# Sixteen Rounds at One Interface: Reading a Binder Through Its MutationsThe target is a DNA-binding MarR family transcriptional regulator from Pirellulaceae.

Target sequence: MGFELPSATVAPTEDNQISLFLGRAYYSYLGMLARHLKLRQLDDKLQPGIGNLLFALFRQDDQTASEIATRLGLARSTMTGLVKRVRKLGLVTTRPDPSDGRAIRMSLTPEARALMPDCFSLAEHMESVICREFSTSEREAFADLLIRATENINRELASLGNDNAPSAKENKS

Starting binder sequence: MRRRWKRLTSRDLGLAWFLYVVDTLRILRAAADAADDSDSDSSSVLEEAEEAIEEARRSFLNLVS

The structures and binding outcomes described here all came from a structure prediction model, and none was measured in a laboratory.

## The face of helix 1

**Trial 1.** Three mutations in the binder's first helix were made together: Arg11 to Met, Leu19 to Ala and Tyr20 to Val. In the parent sequence, Arg11 packed against the target's Phe120 and formed a salt bridge with its Glu124. Leu19 sat against the target's Gly51 and Phe55, while Tyr20 had only light contact with Asn52. The triple variant was predicted to bind much more loosely than the parent sequence, which was kept. The model could not settle on a placement for the new side chains. Lost charge at 11 and lost greasy bulk at 19 are both plausible causes, but the trial cannot separate them.

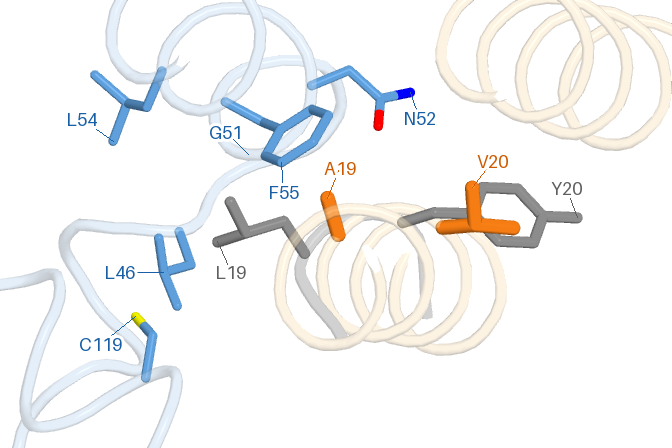
Trial 1, Leu19 to Ala and Tyr20 to Val, with the old side chains in gray, the new ones in orange and the target's residues, including Gly51, Asn52 and Phe55, in blue. Each close-up shows one of several predicted models, with close polar atoms joined by dashes; only those that persist from model to model count as bonds in the text.

**Trial 2.** Phe18 to Asp was tested alone. Phe18 filled a greasy pocket formed by the target's Leu33, Cys119, Leu122 and Ala123. One would expect the Asp18 variant to bind the target far more weakly than the parent sequence, which therefore stayed in place. No reliable position emerged for Asp18. The likely reason is that a negative charge is poorly suited to such nonpolar surroundings.

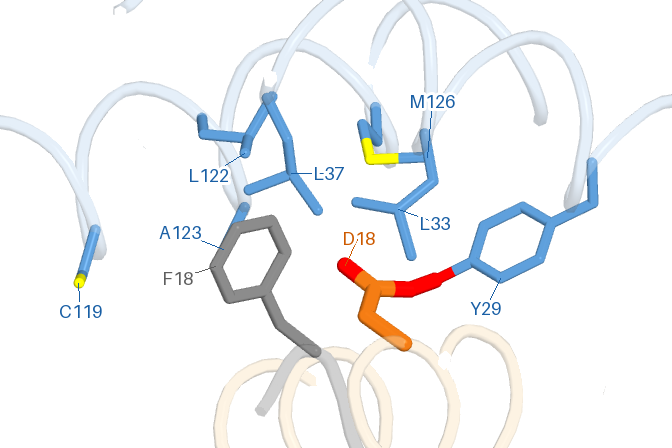
Trial 2, Phe18 to Asp, shown with the target's Leu33, Cys119, Leu122 and Ala123.

## Around the target's Arg59 and Phe55

**Trial 3.** Lys6 to Pro, Asp12 to Glu and Phe60 to His were combined. Lys6, in the loop before helix 1, made a hydrogen bond from its backbone to the target's Arg59. Asp12 packed on the target's Phe55 and Arg59, and Phe60, on helix 2, lightly touched Asn52. Predicted affinity after the three mutations stood above that of the parent sequence, so all three were carried forward. Glu12 kept both packing contacts and added a salt bridge with Arg59. Pro6 touched Arg59 only lightly, and His60 did no more than Phe60 had. The new salt bridge, a pairing of opposite charges, is a plausible source of the gain, though the three mutations were never tested apart.

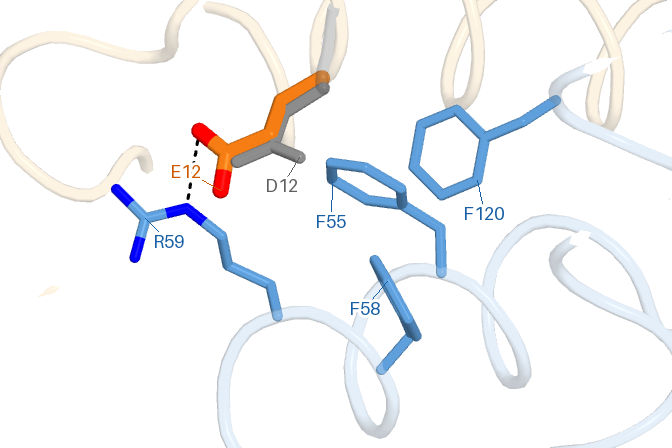
Trial 3, Asp12 to Glu, shown with the target's Phe55, Phe58, Arg59 and Phe120.

**Trial 4.** Ala16 to Asp was tested alone. Ala16 was a small side chain resting on the target's Phe55. A quick pass on this mutation: it seems to hurt binding badly, by the model's estimate, and the parent sequence was retained. Asp16 still packed on Phe55, and the binder's Leu25 even gained contact with Leu30. Contact alone therefore does not explain the loss; a charge set against a nonpolar aromatic ring probably does.

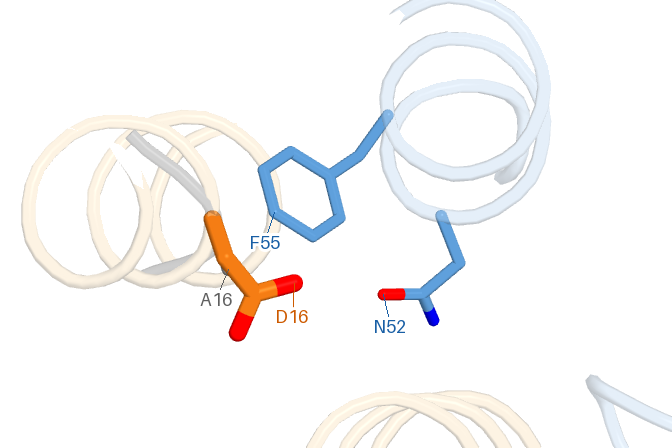
Trial 4, Ala16 to Asp, shown with the target's Asn52 and Phe55.

## The Leu33 pocket and the Leu72 edge

**Trial 5.** Arg3 to Gln, Phe18 to Gln and Ser59 to Asn were made together. Arg3 lightly touched the target's Arg71, and Phe18 occupied the pocket described in trial 2. Ser59, on helix 2, packed on Asn52 and Leu72 and used its side chain to hydrogen-bond with the backbone of Leu72. Introducing these mutations was predicted to leave affinity for the target about unchanged, and the parent sequence was kept. Gln18 hydrogen-bonded to Tyr29 and packed on Ala123 and Met126, while the binder's Trp17 lost its own hydrogen bond to Tyr29. Asn59 made only light contacts, without the Ser59 hydrogen bond. A neutral polar side chain can apparently be accommodated at 18, at least in this combination.

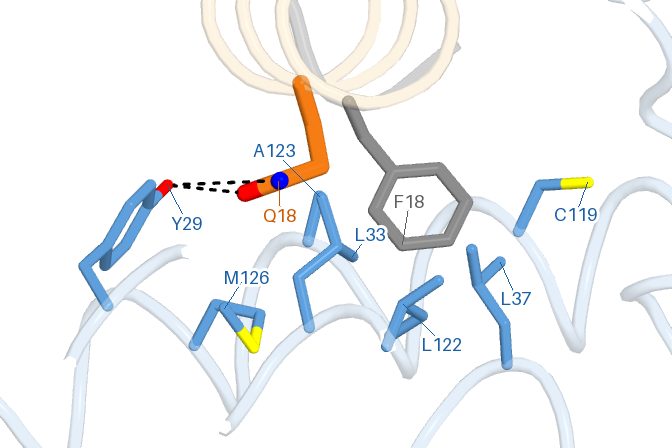
Trial 5, Phe18 to Gln, shown with the target's Tyr29, Leu33, Ala123 and Met126.

**Trial 6.** Ala16 to Gly, Asp23 to Ser and Leu63 to Phe were combined. Ala16 rested on Phe55. The side chain of Asp23 hydrogen-bonded to the backbone of the target's Gly49, Ile50 and Gly51, and Leu63 packed on Asn52, Phe55, Ala56 and Leu72. The triple variant, when compared with the parent sequence, was predicted to produce far looser binding, and it was set aside. None of the three new residues had a dependable placement. Ser23 is shorter and lacks the charge of Asp23, which may have weakened its hold on the target's backbone, but the other two mutations may share the blame.

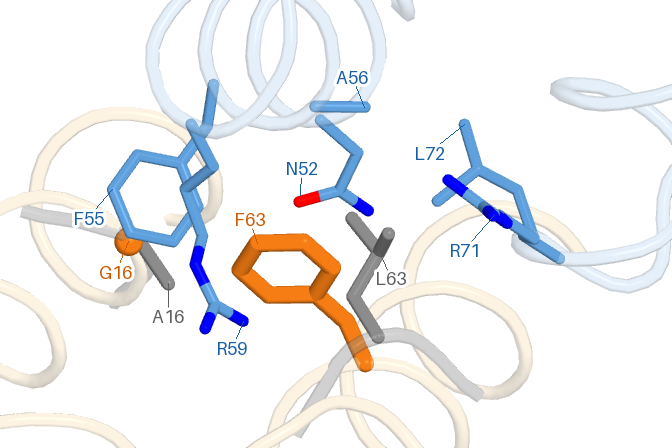
Trial 6, Leu63 to Phe and Ala16 to Gly, shown with the target's Asn52, Phe55, Ala56 and Leu72.

**Trial 7.** Three helix 2 mutations came together: Glu55 to Lys, Ala56 to Phe and His60 to Gln. Glu55 packed on the target's Leu74, Ala56 made a backbone hydrogen bond to Asn52, and His60 lightly touched Asn52. The variant was computed to be a much looser binder than the parent sequence, which remained in use. The model gave no trustworthy position for the new side chains. Phe is far larger than Ala and may not fit so close to the target, though the bundle leaves this unproven.

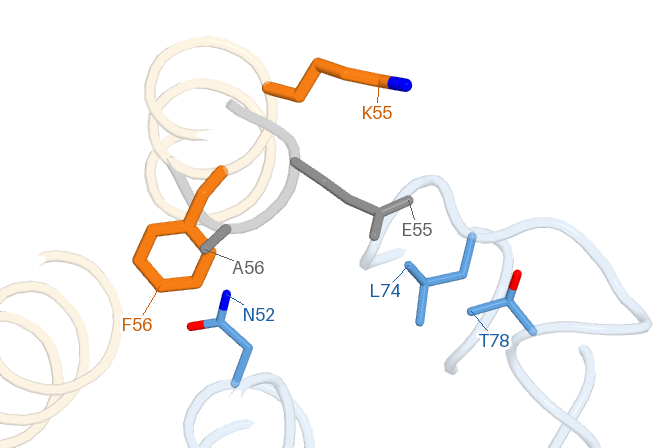
Trial 7, Ala56 to Phe and Glu55 to Lys, shown with the target's Asn52, Leu74 and Thr78.

## The greasy core and its charged flank

**Trial 8.** Leu15 to Phe, Leu25 to Trp and Glu55 to Arg were combined. Leu15 packed on the target's Phe55, Phe58, Cys119 and Phe120, Leu25 on Leu33 and Ala34, and Glu55 on Leu74. One would expect this variant to bind more weakly than the parent sequence, which was kept. Phe15 retained all its contacts and added Met116. Trp25 exchanged Leu33 for Leu30, Arg55 still packed on Leu74, and Glu12 lost its packing on Phe55. Larger aromatic side chains may have disturbed a core that leucines already filled.

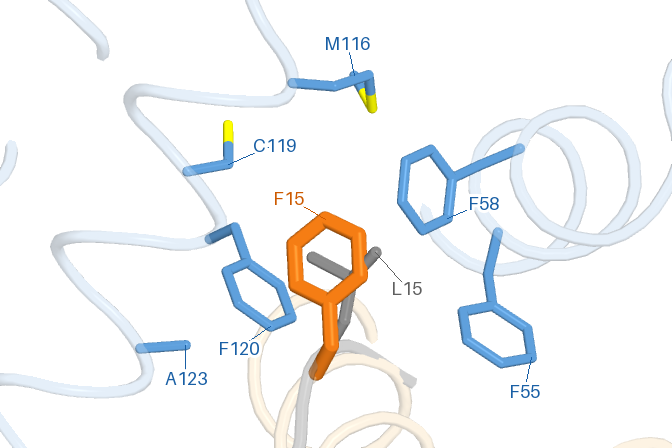
Trial 8, Leu15 to Phe, shown with the target's Phe55, Phe58, Met116, Cys119 and Phe120.

**Trial 9.** Phe18 to Arg was tested alone, at the pocket lined by Leu33, Cys119, Leu122 and Ala123. Predicted affinity after the mutation stood far below that of the parent sequence, so Phe18 stayed. Arg18 had no settled position. As with Asp18, a charged side chain is probably a poor match for this nonpolar pocket, whichever sign the charge carries.

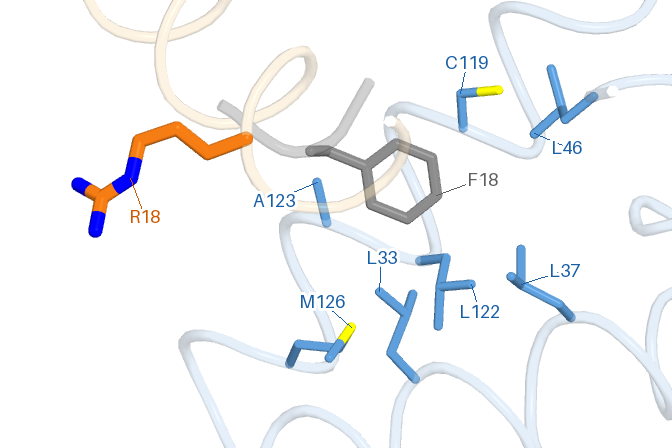
Trial 9, Phe18 to Arg, with the variant laid onto the earlier design's pose beside the target's Leu33, Cys119, Leu122 and Ala123.

**Trial 10.** Arg7 to Lys, Arg11 to His and Leu63 to Ile were made together. Arg7 lightly touched the target's Arg59, Arg11 packed on Phe120 and paired with Glu124, and Leu63 packed on Asn52, Phe55, Ala56 and Leu72. A quick pass on the three: they seem to hurt binding, according to the prediction, and were not carried forward. Lys7 behaved like Arg7. His11 kept Phe120 but lost the salt bridge, and Ile63 lost Ala56. The missing charge pair is a reasonable suspect, though not an isolated one.

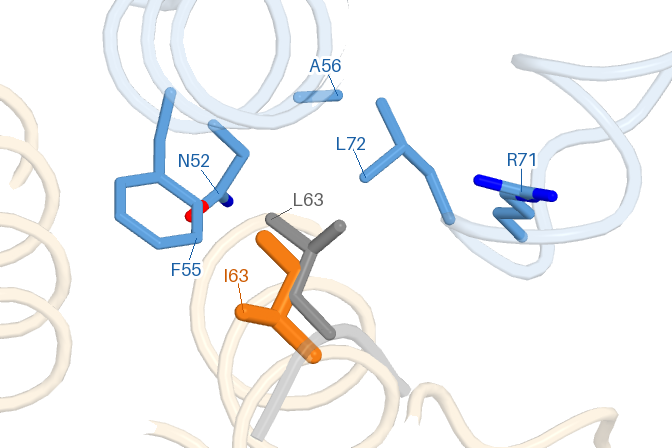
Trial 10, Leu63 to Ile, shown with the target's Asn52, Phe55, Ala56 and Leu72.

**Trial 11.** Val21 to Trp, Ile27 to Leu and Asn62 to Gln were combined. Val21 packed on the target's Tyr29 and Leu33, Ile27 lightly touched Pro48, and Asn62 lightly touched Arg71, Leu72 and Gly73. Introducing these mutations was predicted to decrease affinity for the target greatly, and the parent sequence was retained. Trp21 packed on Tyr26, Tyr29 and Leu30 but lost Leu33, and Trp17 lost its hydrogen bond to Tyr29. Leu27 packed on Pro48, and Gln62 gained side-chain hydrogen bonds to the backbone of Thr70 and Arg71. The bulk of Trp21 may have outweighed these additions.

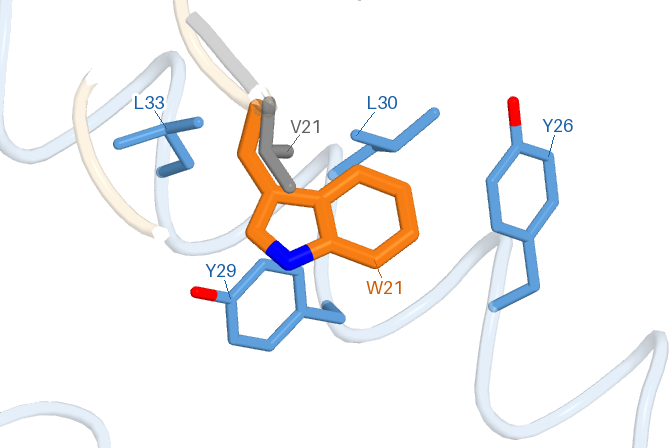
Trial 11, Val21 to Trp, shown with the target's Tyr26, Tyr29, Leu30 and Leu33.

**Trial 12.** Glu12 to Lys, Leu25 to Ile and Arg26 to Lys were made together. Glu12 held its salt bridge with the target's Arg59, and Leu25 packed on Leu33 and Ala34. The side chain of Arg26 hydrogen-bonded to the backbone of Asp43 and Leu46 and packed on Asp43 and Pro48. The triple variant, when compared with the parent sequence, was predicted to produce far looser binding, and it was dropped. No new side chain was confidently placed. Lys12 would bring a positive charge towards Arg59, a likely source of repulsion, but the other changes cannot be excluded.

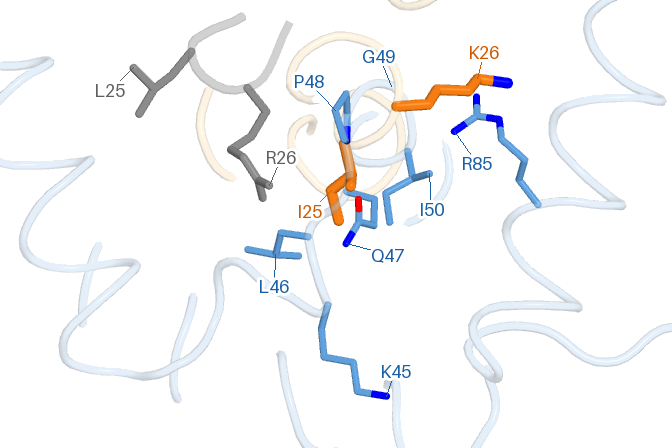
Trial 12, Arg26 to Lys and Leu25 to Ile, with the variant laid onto the earlier design's pose beside the target's Leu46, Pro48 and Gly49.

## The Asn52 to Leu72 edge and the Gly51 patch

**Trial 13.** Ser59 to Val was tested alone. Ser59 packed on the target's Asn52 and Leu72 and hydrogen-bonded to the backbone of Leu72. The Val59 variant was computed to be a far looser binder than the parent sequence, which kept its serine. Val59 packed on Asn52, Leu72 and Leu74, but it cannot form the side-chain hydrogen bond. Asp23 also lost some of its contacts with Gly49 and Ile50. Because Asn59 lacked that hydrogen bond too, in a combination that held level, the loss of polarity at 59 may matter more than the bond itself.

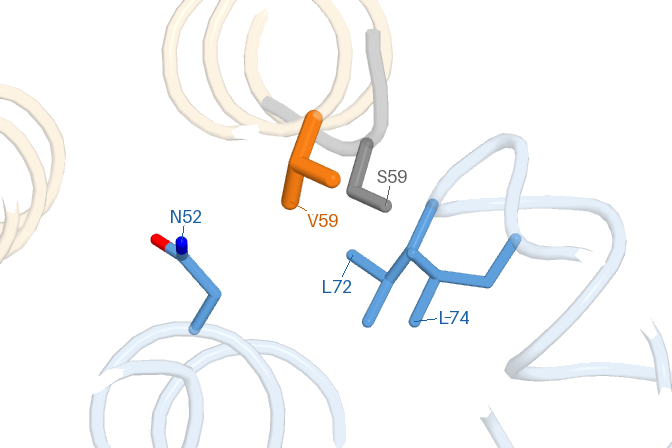
Trial 13, Ser59 to Val, shown with the target's Asn52, Leu72 and Leu74.

**Trial 14.** Leu19 to Asn was tested alone. Leu19 packed on the target's Gly51, Leu54 and Phe55. One would expect the Asn19 variant to bind far more weakly than the parent sequence, so Leu19 was kept. The model found no firm position for Asn19. A polar side chain probably makes a poor substitute for leucine against these largely nonpolar neighbors.

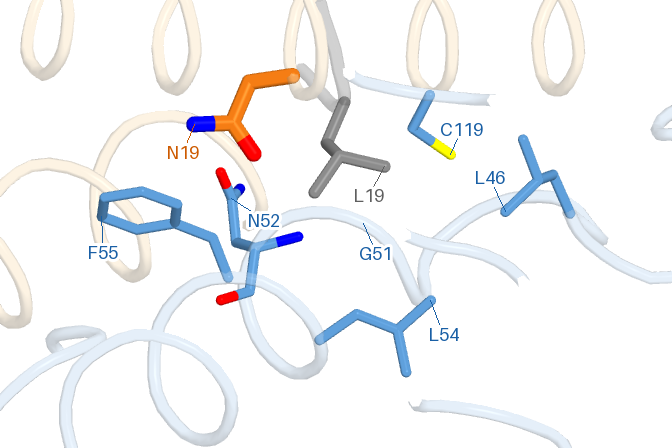
Trial 14, Leu19 to Asn, with the variant laid onto the earlier design's pose beside the target's Gly51, Asn52, Leu54 and Phe55.

## The Asp43 to Pro48 loop

**Trial 15.** Arg26 to Gln was tested alone. Arg26 hydrogen-bonded through its side chain to the backbone of Asp43 and Leu46, and packed on Asp43 and Pro48. Predicted affinity after the mutation stood above that of the parent sequence, and Gln26 was carried forward. It kept both hydrogen bonds and the packing on Pro48, losing only the packing on Asp43. The contacts show no clear gain; a neutral side chain may simply give up less on leaving water than a charged one.

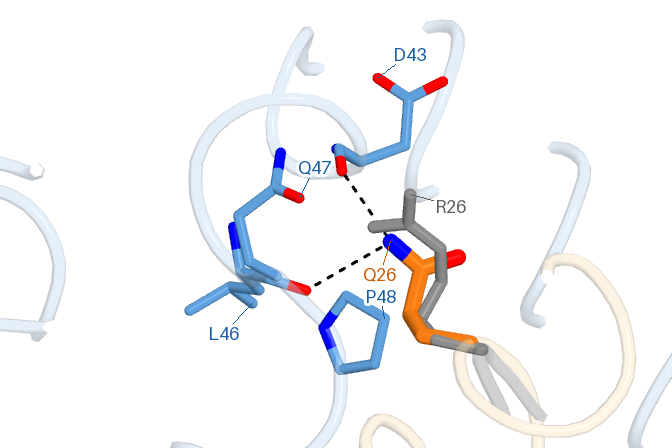
Trial 15, Arg26 to Gln, shown with the target's Asp43, Leu46, Gln47 and Pro48.

## The outer side of helix 2

**Trial 16.** Leu61 to Glu was tested alone. Leu61 had no steady contact with the target. A quick pass on this mutation: it seems binding-neutral in the prediction, and the parent sequence was left unchanged. Glu61 made no steady contact either, which fits a position that takes little part in the interface.

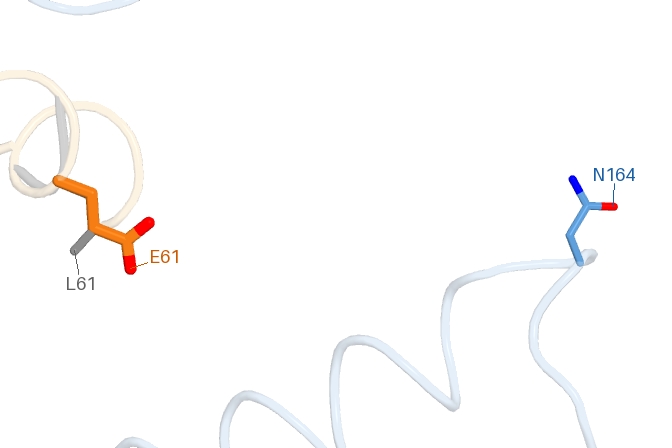
Trial 16, Leu61 to Glu, shown with the target's Asn164.

## The best design and what this target wants

The best design carried Lys6 to Pro, Asp12 to Glu, Arg26 to Gln and Phe60 to His. It was predicted to bind far more tightly than the starting binder, with a confidently modelled interface.

Final binder sequence: MRRRWPRLTSRELGLAWFLYVVDTLQILRAAADAADDSDSDSSSVLEEAEEAIEEARRSHLNLVS

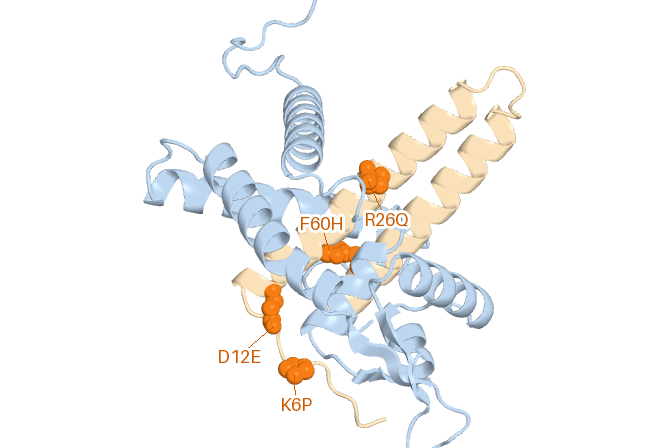
The whole final complex, with the target in pale blue, the binder in pale orange and the side chains that differ from the start as orange spheres.

The predictions favor a binder whose first helix presents a greasy face to the target. Position 18 wants a nonpolar side chain for the Leu33 and Leu122 pocket; either charge was strongly disfavored, while glutamine was tolerated in one combination. Position 19 wants leucine's greasy bulk near Phe55, and position 16 wants something small and uncharged. Leucine at 15 and 25 and valine at 21 remain the safest choices, since larger replacements appeared only in combinations that lost ground.

Around that face, charge should match the target. A negative side chain at 12 suits Arg59, and a positive one at 11 suits Glu124, although neither was tested alone. Asp23 is worth keeping for its hydrogen bonds to the Gly49 to Gly51 backbone, with the same caution. At 26, neutral glutamine was favored over arginine.

On helix 2, position 59 favors a small polar side chain over valine. Ala56 and Leu63 are best left alone, as their replacements came only in weaker combinations. Position 61 appears free to vary. Above all, the predictions advise against placing charge in the greasy core, and against assuming that more contacts mean tighter binding.